Client: The binder covers a mixed surface on a Streptomyces SUKH superfamily protein, with exposed tryptophans in loops, a methionine on a strand and charged residues around them.

The target is: MTTIDELWTDRRLPVRDALHFPGDGGSYDVVRDPYVLGCLGVREAFDAPKVIAEDPEWLTTLMPLEEVPLEDGGFLWGGEGSWGSEGFFARVGADDSLRWVVFFTDSNPFEDPIDLSDGYATFRSSADLSFIVDIEDPRRPVRSPRPRGQTPSA

The starting design, a 69-residue minibinder, is: MLTPEQQAARDDFDRVFAQLRASSLEVREVFRRTGQGPVNPDRGHPVVKRHKALGDELAAVLRRIRALQ

Folding the sequences together gives this model.
């Protein structure tokens, strides 16, 4: 069966709103959730090879449009899928290997400059959708900074 | 320094990538007019078929780039 890793080498993905990891890290349905800080709702895992096998001819081609270098030699990417309303954002290694990718069928492209601060990246689409994610793992909750004046019995 | 073959493959990537981007605007307009989208496309539409062929071509160019490394 074709895997996500195999499709990634061709810069392709199934046409489905998802977060994908390489290898055994799995694939997860995603939604835009405006009530979650950072707006990325990560849902159930699914069997990506099976989804690919059910419709192997209908794939999106990813077109990176924005890039930010990371300290480890890798990159963050923002861009589009090939079917016009799609968008993605990703972390890749120095060799363009997949670390993770979030893809939406109806976000429009993530072509705005990527904002990276304190280990969080903000990706904004041309439909004014914004997502904030932990660059190590988009499944991690986005956290508000702790208030600074909170010193016990000071 | 790239070899001539490596440079040609990268030039092909740039050409096909630009074609795919331009073609995606046509696909977007087709989908807008028909109320379709990436999840429920008219796969028989000539614009959609040509766009799929461009995606296949880009994948082939990427394989060639990897084979030349």
């Amino acid at each position: 069966m074709t895997t996500i890793d195999e499709l990634w080498t061709d810069r392709r993905l199934p046409v489905r709103d998802a977060l994908h990891f390489p290898g055994d890290g799995g694939s997860y349905d995603v939604v835009r959730d405006p009530y979650v800080l950072g707006c990325l709702g990560v849902r159930e895992a699914f069997d990506a090879p099976k989804v690919i096998a059910e419709d192997p001819e209908w794939l999106t081609t990813l077109m990176p449009l924005e890039e930010v270098p990371l300290e480890d030699g890798g990159f963050l990417w923002g861009g589009e899928g090939s079917w016009g309303s799609e968008g993605f954002f990703a972390r890749v290694g120095a060799d363009d290997s997949l670390r993770w990718v979030v893809f939406f069928t109806d976000s429009n492209p993530f072509e705005d400059p990527i904002d990276l601060s304190d280990g969080y990246a903000t990706f904004r689409s041309s439909a004014d959708l914004s997502f904030i994610v932990d660059i190590e793992d988009p499944r991690r909750p986005v956290r508000s900074p702790r208030p600074r004046g909170q010193t016990p019995s000071a | 320094m790239l070899t001539p073959e490596q440079q040609a493959a990268r030039d092909d990537f740039d050409r096909v990538f630009a074609q795919l981007r331009a073609s995606s605007l046509e696909v977007r307009e087709v989908f807008r007019r028909t109320g379709q989208g990436p999840v429920n496309p008219d796969r028989g539409h000539p614009v959609v078929k040509r766009h799929k062929a461009l995606g296949d071509e880009l994948a082939a160019v990427l394989r060639r780039i990897r084979a030349l490394q």

How does it sit?

Consultant: Its first helix lies across the target's Met63 and Trp83, its connecting loop meets Trp58, and its second helix runs from the tryptophans to Arg12 and Asp10. The structures and binding effects here, however plausible, are computed rather than measured.

Client: Is it favourable to change the binder's arginine 28 to lysine and proline 38 to alanine? Arg28 rests on the target's Gly84 and hydrogen-bonds to its backbone. Pro38 lies against Trp83 and Glu86, with a backbone bond to Trp58.

Consultant: No, it is predicted to be unfavourable. Ala38 keeps those contacts, but Lys28 loses the hydrogen bond. The shorter lysine may not reach as well, though the two changes are not separated.

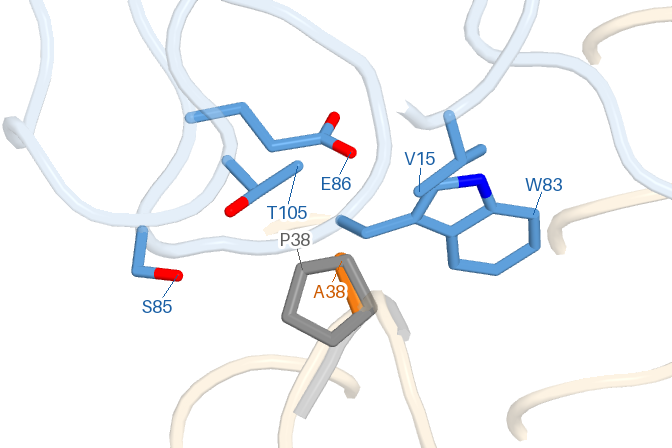
Proline 38 to alanine near Trp83 and Glu86, with the old side chain gray, the new one orange and target residues blue. Here and below, any dashes link polar atoms that lie close in one sampled model; the text counts only contacts that most of the models share.

Client: Good or bad for predicted binding: proline 38 to phenylalanine with proline 41 to tryptophan? Both prolines touch the target's Trp58.

Consultant: Very bad, by prediction, with no reliable placement of the binder. Two bulky rings may crowd the target, and losing both prolines may loosen the loop.

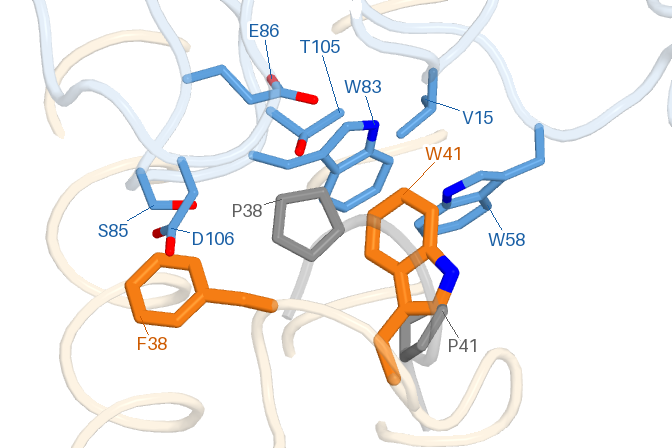
Proline 38 to phenylalanine and proline 41 to tryptophan, laid onto the earlier pose near the target's Trp58 and Trp83.

Client: Is it predicted to bind worse than the running best after proline 38 to alanine and arginine 50 to histidine? Pro38 sits by the target's tryptophans, while Arg50 has no lasting contact.

Consultant: Yes, it is expected to bind far worse, and its position becomes uncertain. The contacts don't explain this; Arg50 might support the binder's own fold.

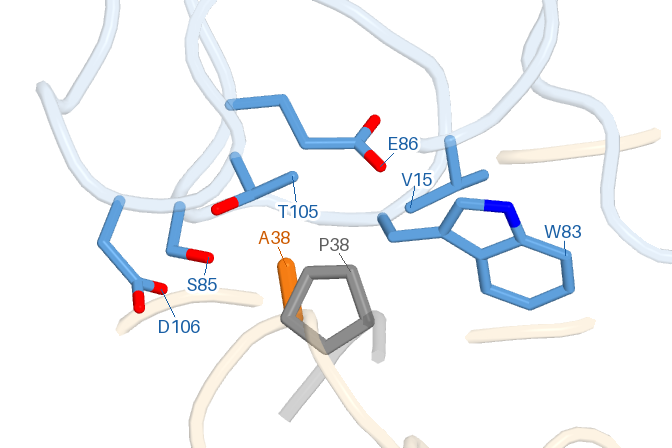
Proline 38 to alanine near the target's Trp83, Glu86 and Thr105.

Client: Is proline 38 to alanine favourable with proline 41 to valine? Both old residues meet the target's Trp58.

Consultant: It is predicted to be about neutral. Val41 still leans on Trp58, while Ala38 keeps only Glu86. The binder's Arg28 and Lys52 also stop packing against Gly84 and Trp83, respectively. Valine's compact, nonpolar side chain seems a workable substitute.

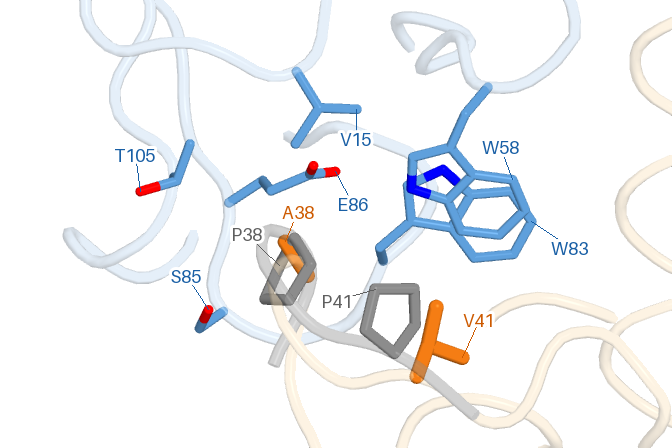
Proline 38 to alanine and proline 41 to valine near the target's Trp58, Trp83 and Glu86.

Client: Good or bad: serine 24 to phenylalanine with histidine 51 to isoleucine? Ser24 grazes the target's Ser82 and Gly84. His51 nestles against Ser82 and Trp83, hydrogen-bonding to the Ser82 backbone.

Consultant: Very bad in the model, which settles on no binding arrangement. Isoleucine's side chain cannot make that bond, and phenylalanine may be too large for the gap.

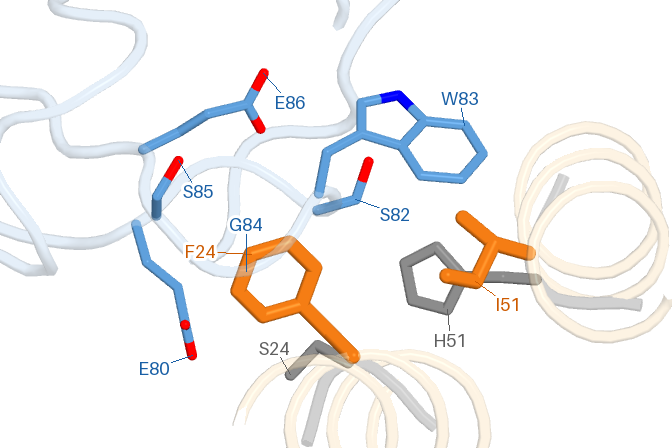
Serine 24 to phenylalanine and histidine 51 to isoleucine, laid onto the earlier pose near the target's Ser82, Trp83 and Gly84.

Client: Is the modelled binding worse after leucine 20 to isoleucine and arginine 21 to tyrosine? Both touch the target's Met63; Leu20 also covers Thr61, and Arg21 forms a salt bridge with Glu80.

Consultant: Yes, it is predicted to be worse. Ile20 keeps only Met63, Tyr21 merely brushes Glu80, and the binder's Arg28 stops packing on Gly84. Thinner packing and the loss of a polar link to Glu80 could both contribute.

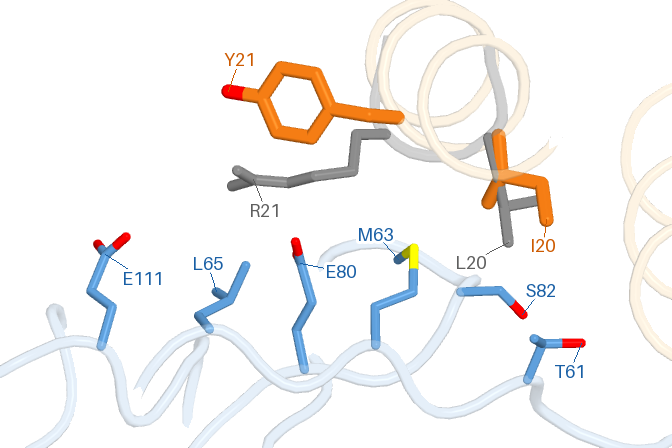
Leucine 20 to isoleucine and arginine 21 to tyrosine near the target's Thr61, Met63 and Glu80.

Client: Would valine 27 to threonine with lysine 52 to threonine be favourable? Both old residues contact the target's Trp83, and Lys52 also pairs with Glu57.

Consultant: No, the prediction is strongly unfavourable, with no dependable docking. Thr27 brings a hydroxyl to a nonpolar contact, and Thr52 is short and uncharged, so Trp83 may lose cover from both helices.

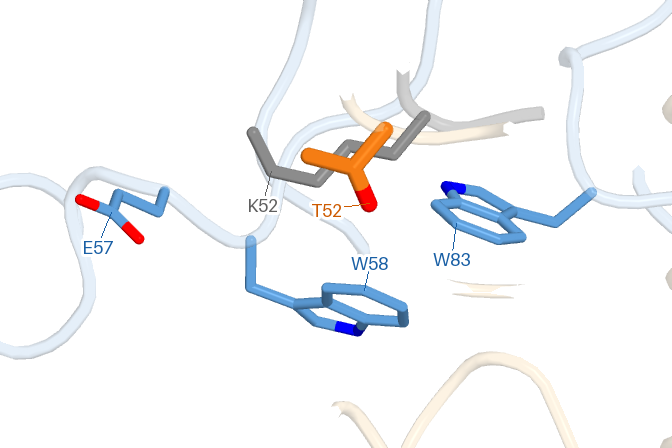
Lysine 52 to threonine near the target's Glu57, Trp58 and Trp83.

Client: Good or bad: phenylalanine 17 to leucine with arginine 43 to glutamate? Phe17 presses on the target's Met63. Arg43 lies along Trp58 and forms a salt bridge with Asp55.

Consultant: Very bad, as computed, and the complex is left unresolved. Glutamate would probably repel Asp55, and leucine offers Met63 less surface.

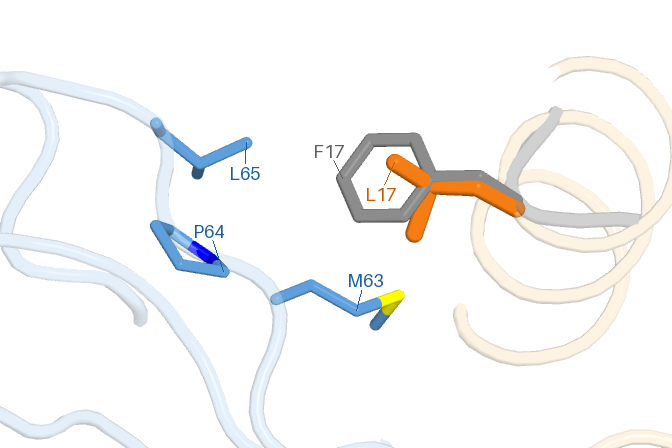
Phenylalanine 17 to leucine, laid onto the earlier pose near the target's Met63, Pro64 and Leu65.

Client: Is it expected to bind worse after glutamine 19 to alanine and proline 38 to alanine? Gln19 has no steady partner, and Pro38 contacts the target's Trp58, Trp83 and Glu86.

Consultant: No, it is predicted to bind better and becomes the running best, carrying both changes forward. Ala38 keeps the proline's contacts and Ala19 gains none, while the binder's Lys52 loses its salt bridge to Glu57 and its packing on Trp83. The contacts don't account for the gain. Alanine may steady the first helix, but neither change appears alone.

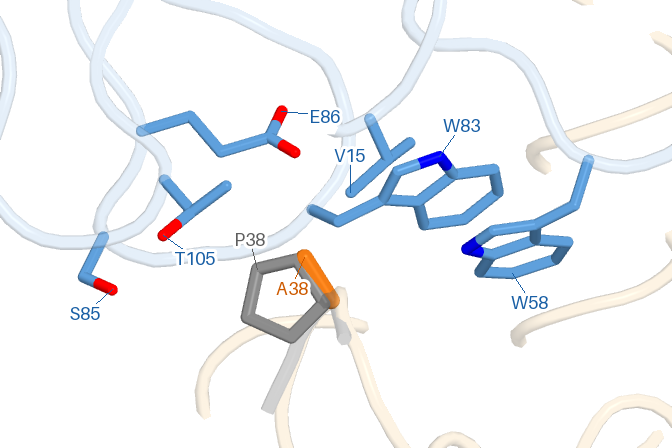
Proline 38 to alanine near the target's Trp58, Trp83 and Glu86.

Client: Is arginine 28 to lysine with arginine 50 to histidine favourable? In the running best, Arg28 forms a salt bridge with the target's Glu80, and Arg50 has no regular contact.

Consultant: No, it is expected to be very unfavourable, with no trustworthy fit. Each change has already appeared in a poorer design, so either could be responsible.

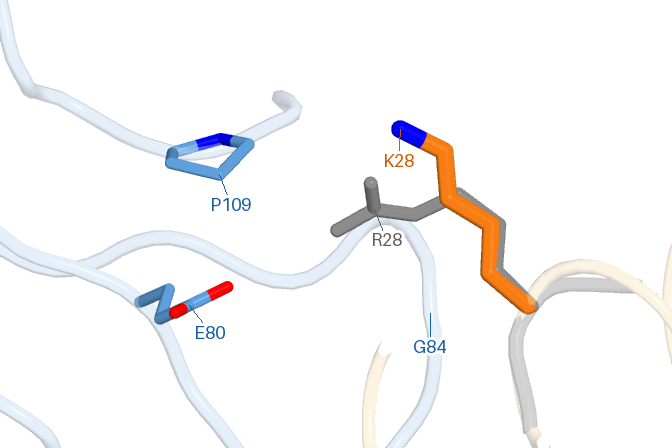
Arginine 28 to lysine, laid onto the earlier pose near the target's Glu80, Gly84 and Pro109.

Client: Good or bad: arginine 28 to lysine with glycine 37 to threonine? Arg28 pairs with the target's Glu80, and Gly37 has no persistent contact.

Consultant: Very bad, the prediction says. Neither new residue holds the target, although the binder's Lys52 regains its Glu57 salt bridge and Trp83 packing. Charge alone seems insufficient at position 28, and threonine may also strain a loop shape that glycine allows.

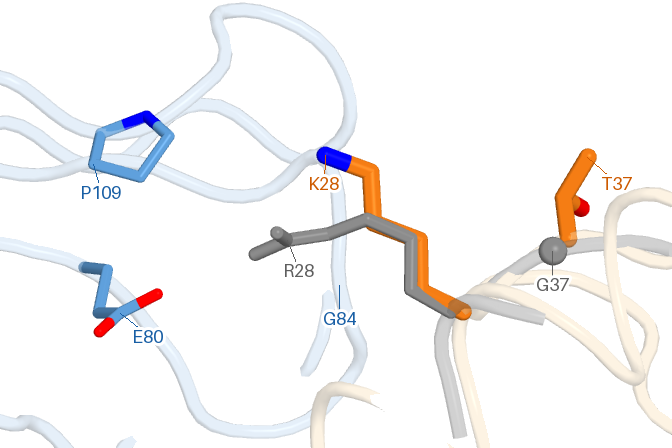
Arginine 28 to lysine and glycine 37 to threonine, with the target's Glu80, Gly84 and Pro109.

Client: Is it modelled as a worse binder after arginine 21 to lysine and leucine 62 to methionine? Arg21 now touches the target's Met63 and Leu65 and pairs with Glu80. Leu62 rests against Asp10 and Arg11.

Consultant: Yes, far worse by prediction, and its placement is doubtful. Lysine may meet Glu80 less well, or flexible methionine may fit less snugly, but the contacts can't say which.

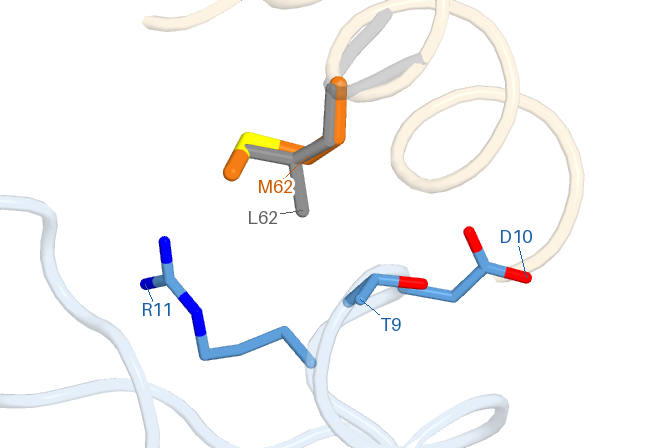
Leucine 62 to methionine, laid onto the earlier pose near the target's Thr9, Asp10 and Arg11.

Client: Is alanine 38 to serine with arginine 43 to asparagine favourable? Ala38 touches the target's Trp83 and Glu86 and bonds to Trp58 through its backbone. Arg43 holds Asp55 and Trp58.

Consultant: No, it is modelled as highly unfavourable, without a convincing complex. Like glutamate, asparagine lacks the reach and positive charge to pair with Asp55. Serine's added polarity may matter too.

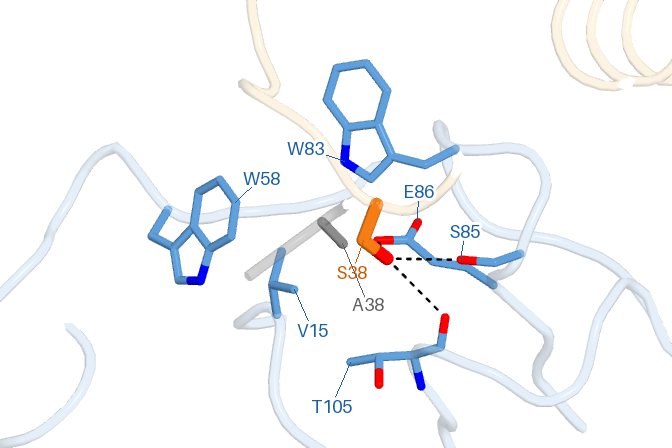
Alanine 38 to serine near the target's Trp58, Trp83 and Glu86.

Client: Good or bad: leucine 62 to proline with arginine 63 to lysine? Leu62 contacts the target's Asp10 and Arg11, and Arg63 makes a salt bridge with Asp10.

Consultant: Very bad, as predicted binding goes, with no clear position for the binder. Proline lacks the backbone hydrogen a helix needs, so it probably distorts this stretch.

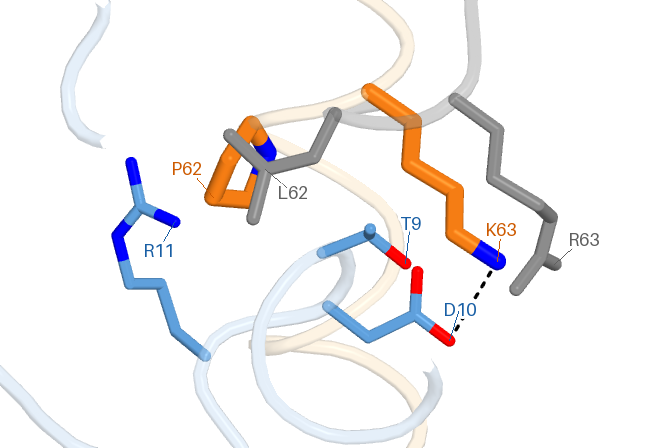
Leucine 62 to proline and arginine 63 to lysine near the target's Thr9, Asp10 and Arg11.

Client: Does predicted binding get worse with phenylalanine 17 to methionine and alanine 59 to isoleucine? Phe17 meets the target's Met63, and Ala59 sits against Asp10.

Consultant: Yes, it is computed to be much worse, and no docking is credible. Isoleucine may crowd a close approach, and methionine, like leucine earlier, gives up the aromatic ring.

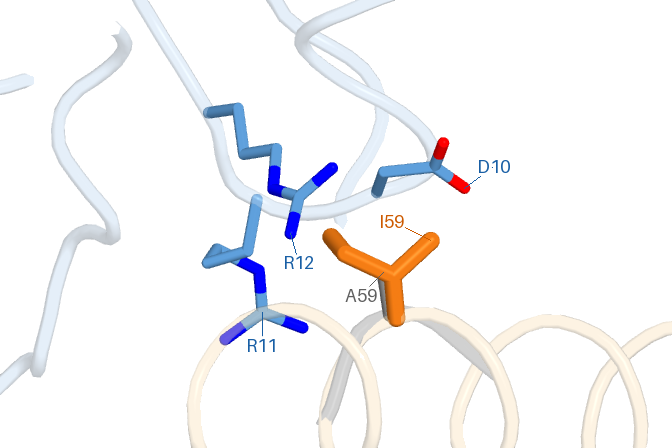
Alanine 59 to isoleucine, laid onto the earlier pose near the target's Asp10, Arg11 and Arg12.

Client: Is glycine 55 to glutamate with alanine 59 to asparagine favourable? Gly55's backbone hydrogen-bonds to the target's Arg12, and Ala59 touches Asp10.

Consultant: No, it is predicted to be very unfavourable. Glu55 pairs with Arg12 and bonds to Thr61 and Ser82, while Asn59 bonds to Thr61 and the Asp10 backbone. But the binder shifts: its Arg21 leaves Met63 and Leu65, its Phe31 leaves Trp83, and its Lys52 nears the like-charged Arg12. The larger side chains seem to gain polar bonds at the expense of the wider fit.

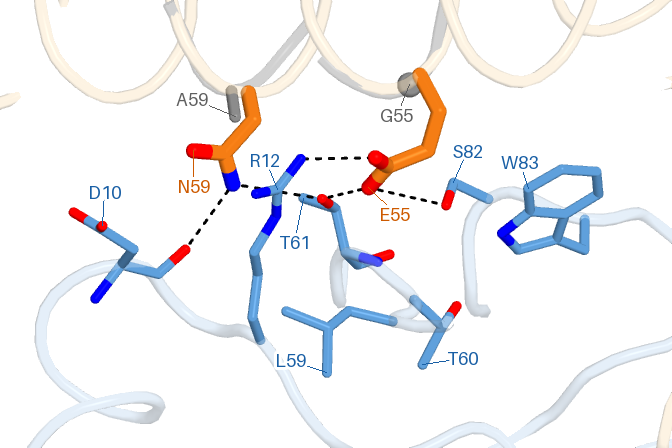
Glycine 55 to glutamate and alanine 59 to asparagine near the target's Asp10, Arg12 and Thr61, with the old binder laid onto the new pose.

Client: Is it expected to be worse than the running best after arginine 21 to histidine and arginine 63 to lysine? Arg21 contacts the target's Met63, Leu65 and Glu80, and Arg63 pairs with Asp10.

Consultant: No, it is predicted to bind better, and both changes are kept. His21 lies against Leu65 and hydrogen-bonds to Glu80, while Lys63 has no steady contact. The binder's Ser24 gains Met63, Arg28 gains Pro109, Ala38 leaves Trp83, and His51 bonds to Ser82's side chain instead of its backbone. Compact histidine may let the first helix settle while still satisfying Glu80, though its share is not isolated.

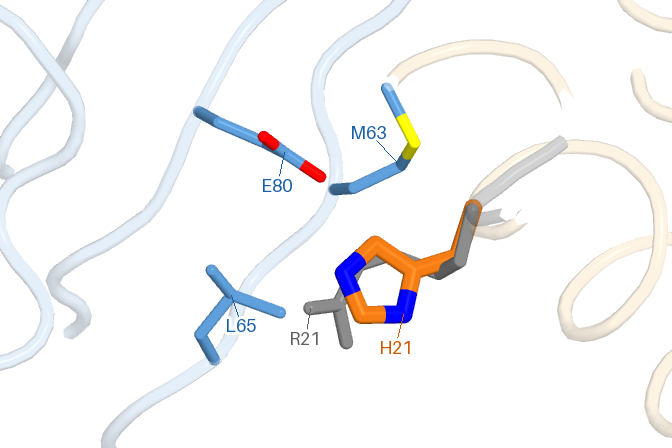
Arginine 21 to histidine near the target's Met63, Leu65 and Glu80.

Client: Which design is best overall?

Consultant: That last one, with Ala19, His21, Ala38 and Lys63. Its interface is confidently modelled, and it is predicted to bind far better than the start.

Its sequence is: MLTPEQQAARDDFDRVFAALHASSLEVREVFRRTGQGAVNPDRGHPVVKRHKALGDELAAVLKRIRALQ

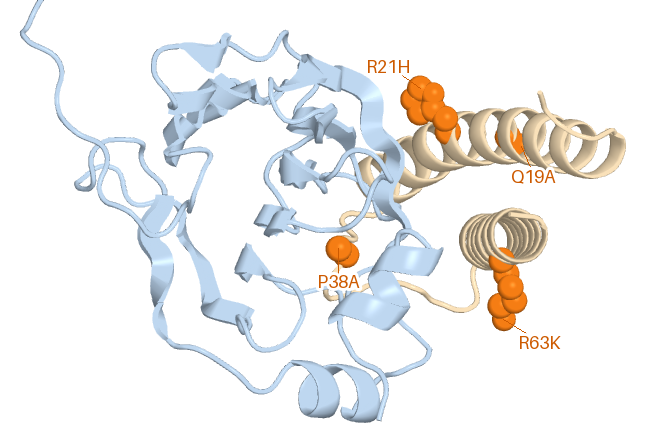
The whole final complex, with the target pale blue, the binder pale orange and side chains that differ from the start as orange spheres.

Client: What does this target want from a binder?

Consultant: The predictions favor nonpolar cover for the target's Met63 from the binder's Phe17 and Leu20, and for its tryptophans from Val27, Phe31, Val48 and a compact residue at 41. They favor polar partners that fit closely: His21 and Arg28 for the target's Glu80, Arg43 for Asp55, His51 for Ser82, Asp56 for Arg12 and Arg66 for Asp10, with Leu62 packed nearby.

Since changes come in pairs, single preferences remain inferences. Still, the predictions favor keeping binder positions 24, 38, 55 and 59 small, and avoiding lysine at 28, histidine at 50, loss of the positive charge at 43 and proline within the second helix.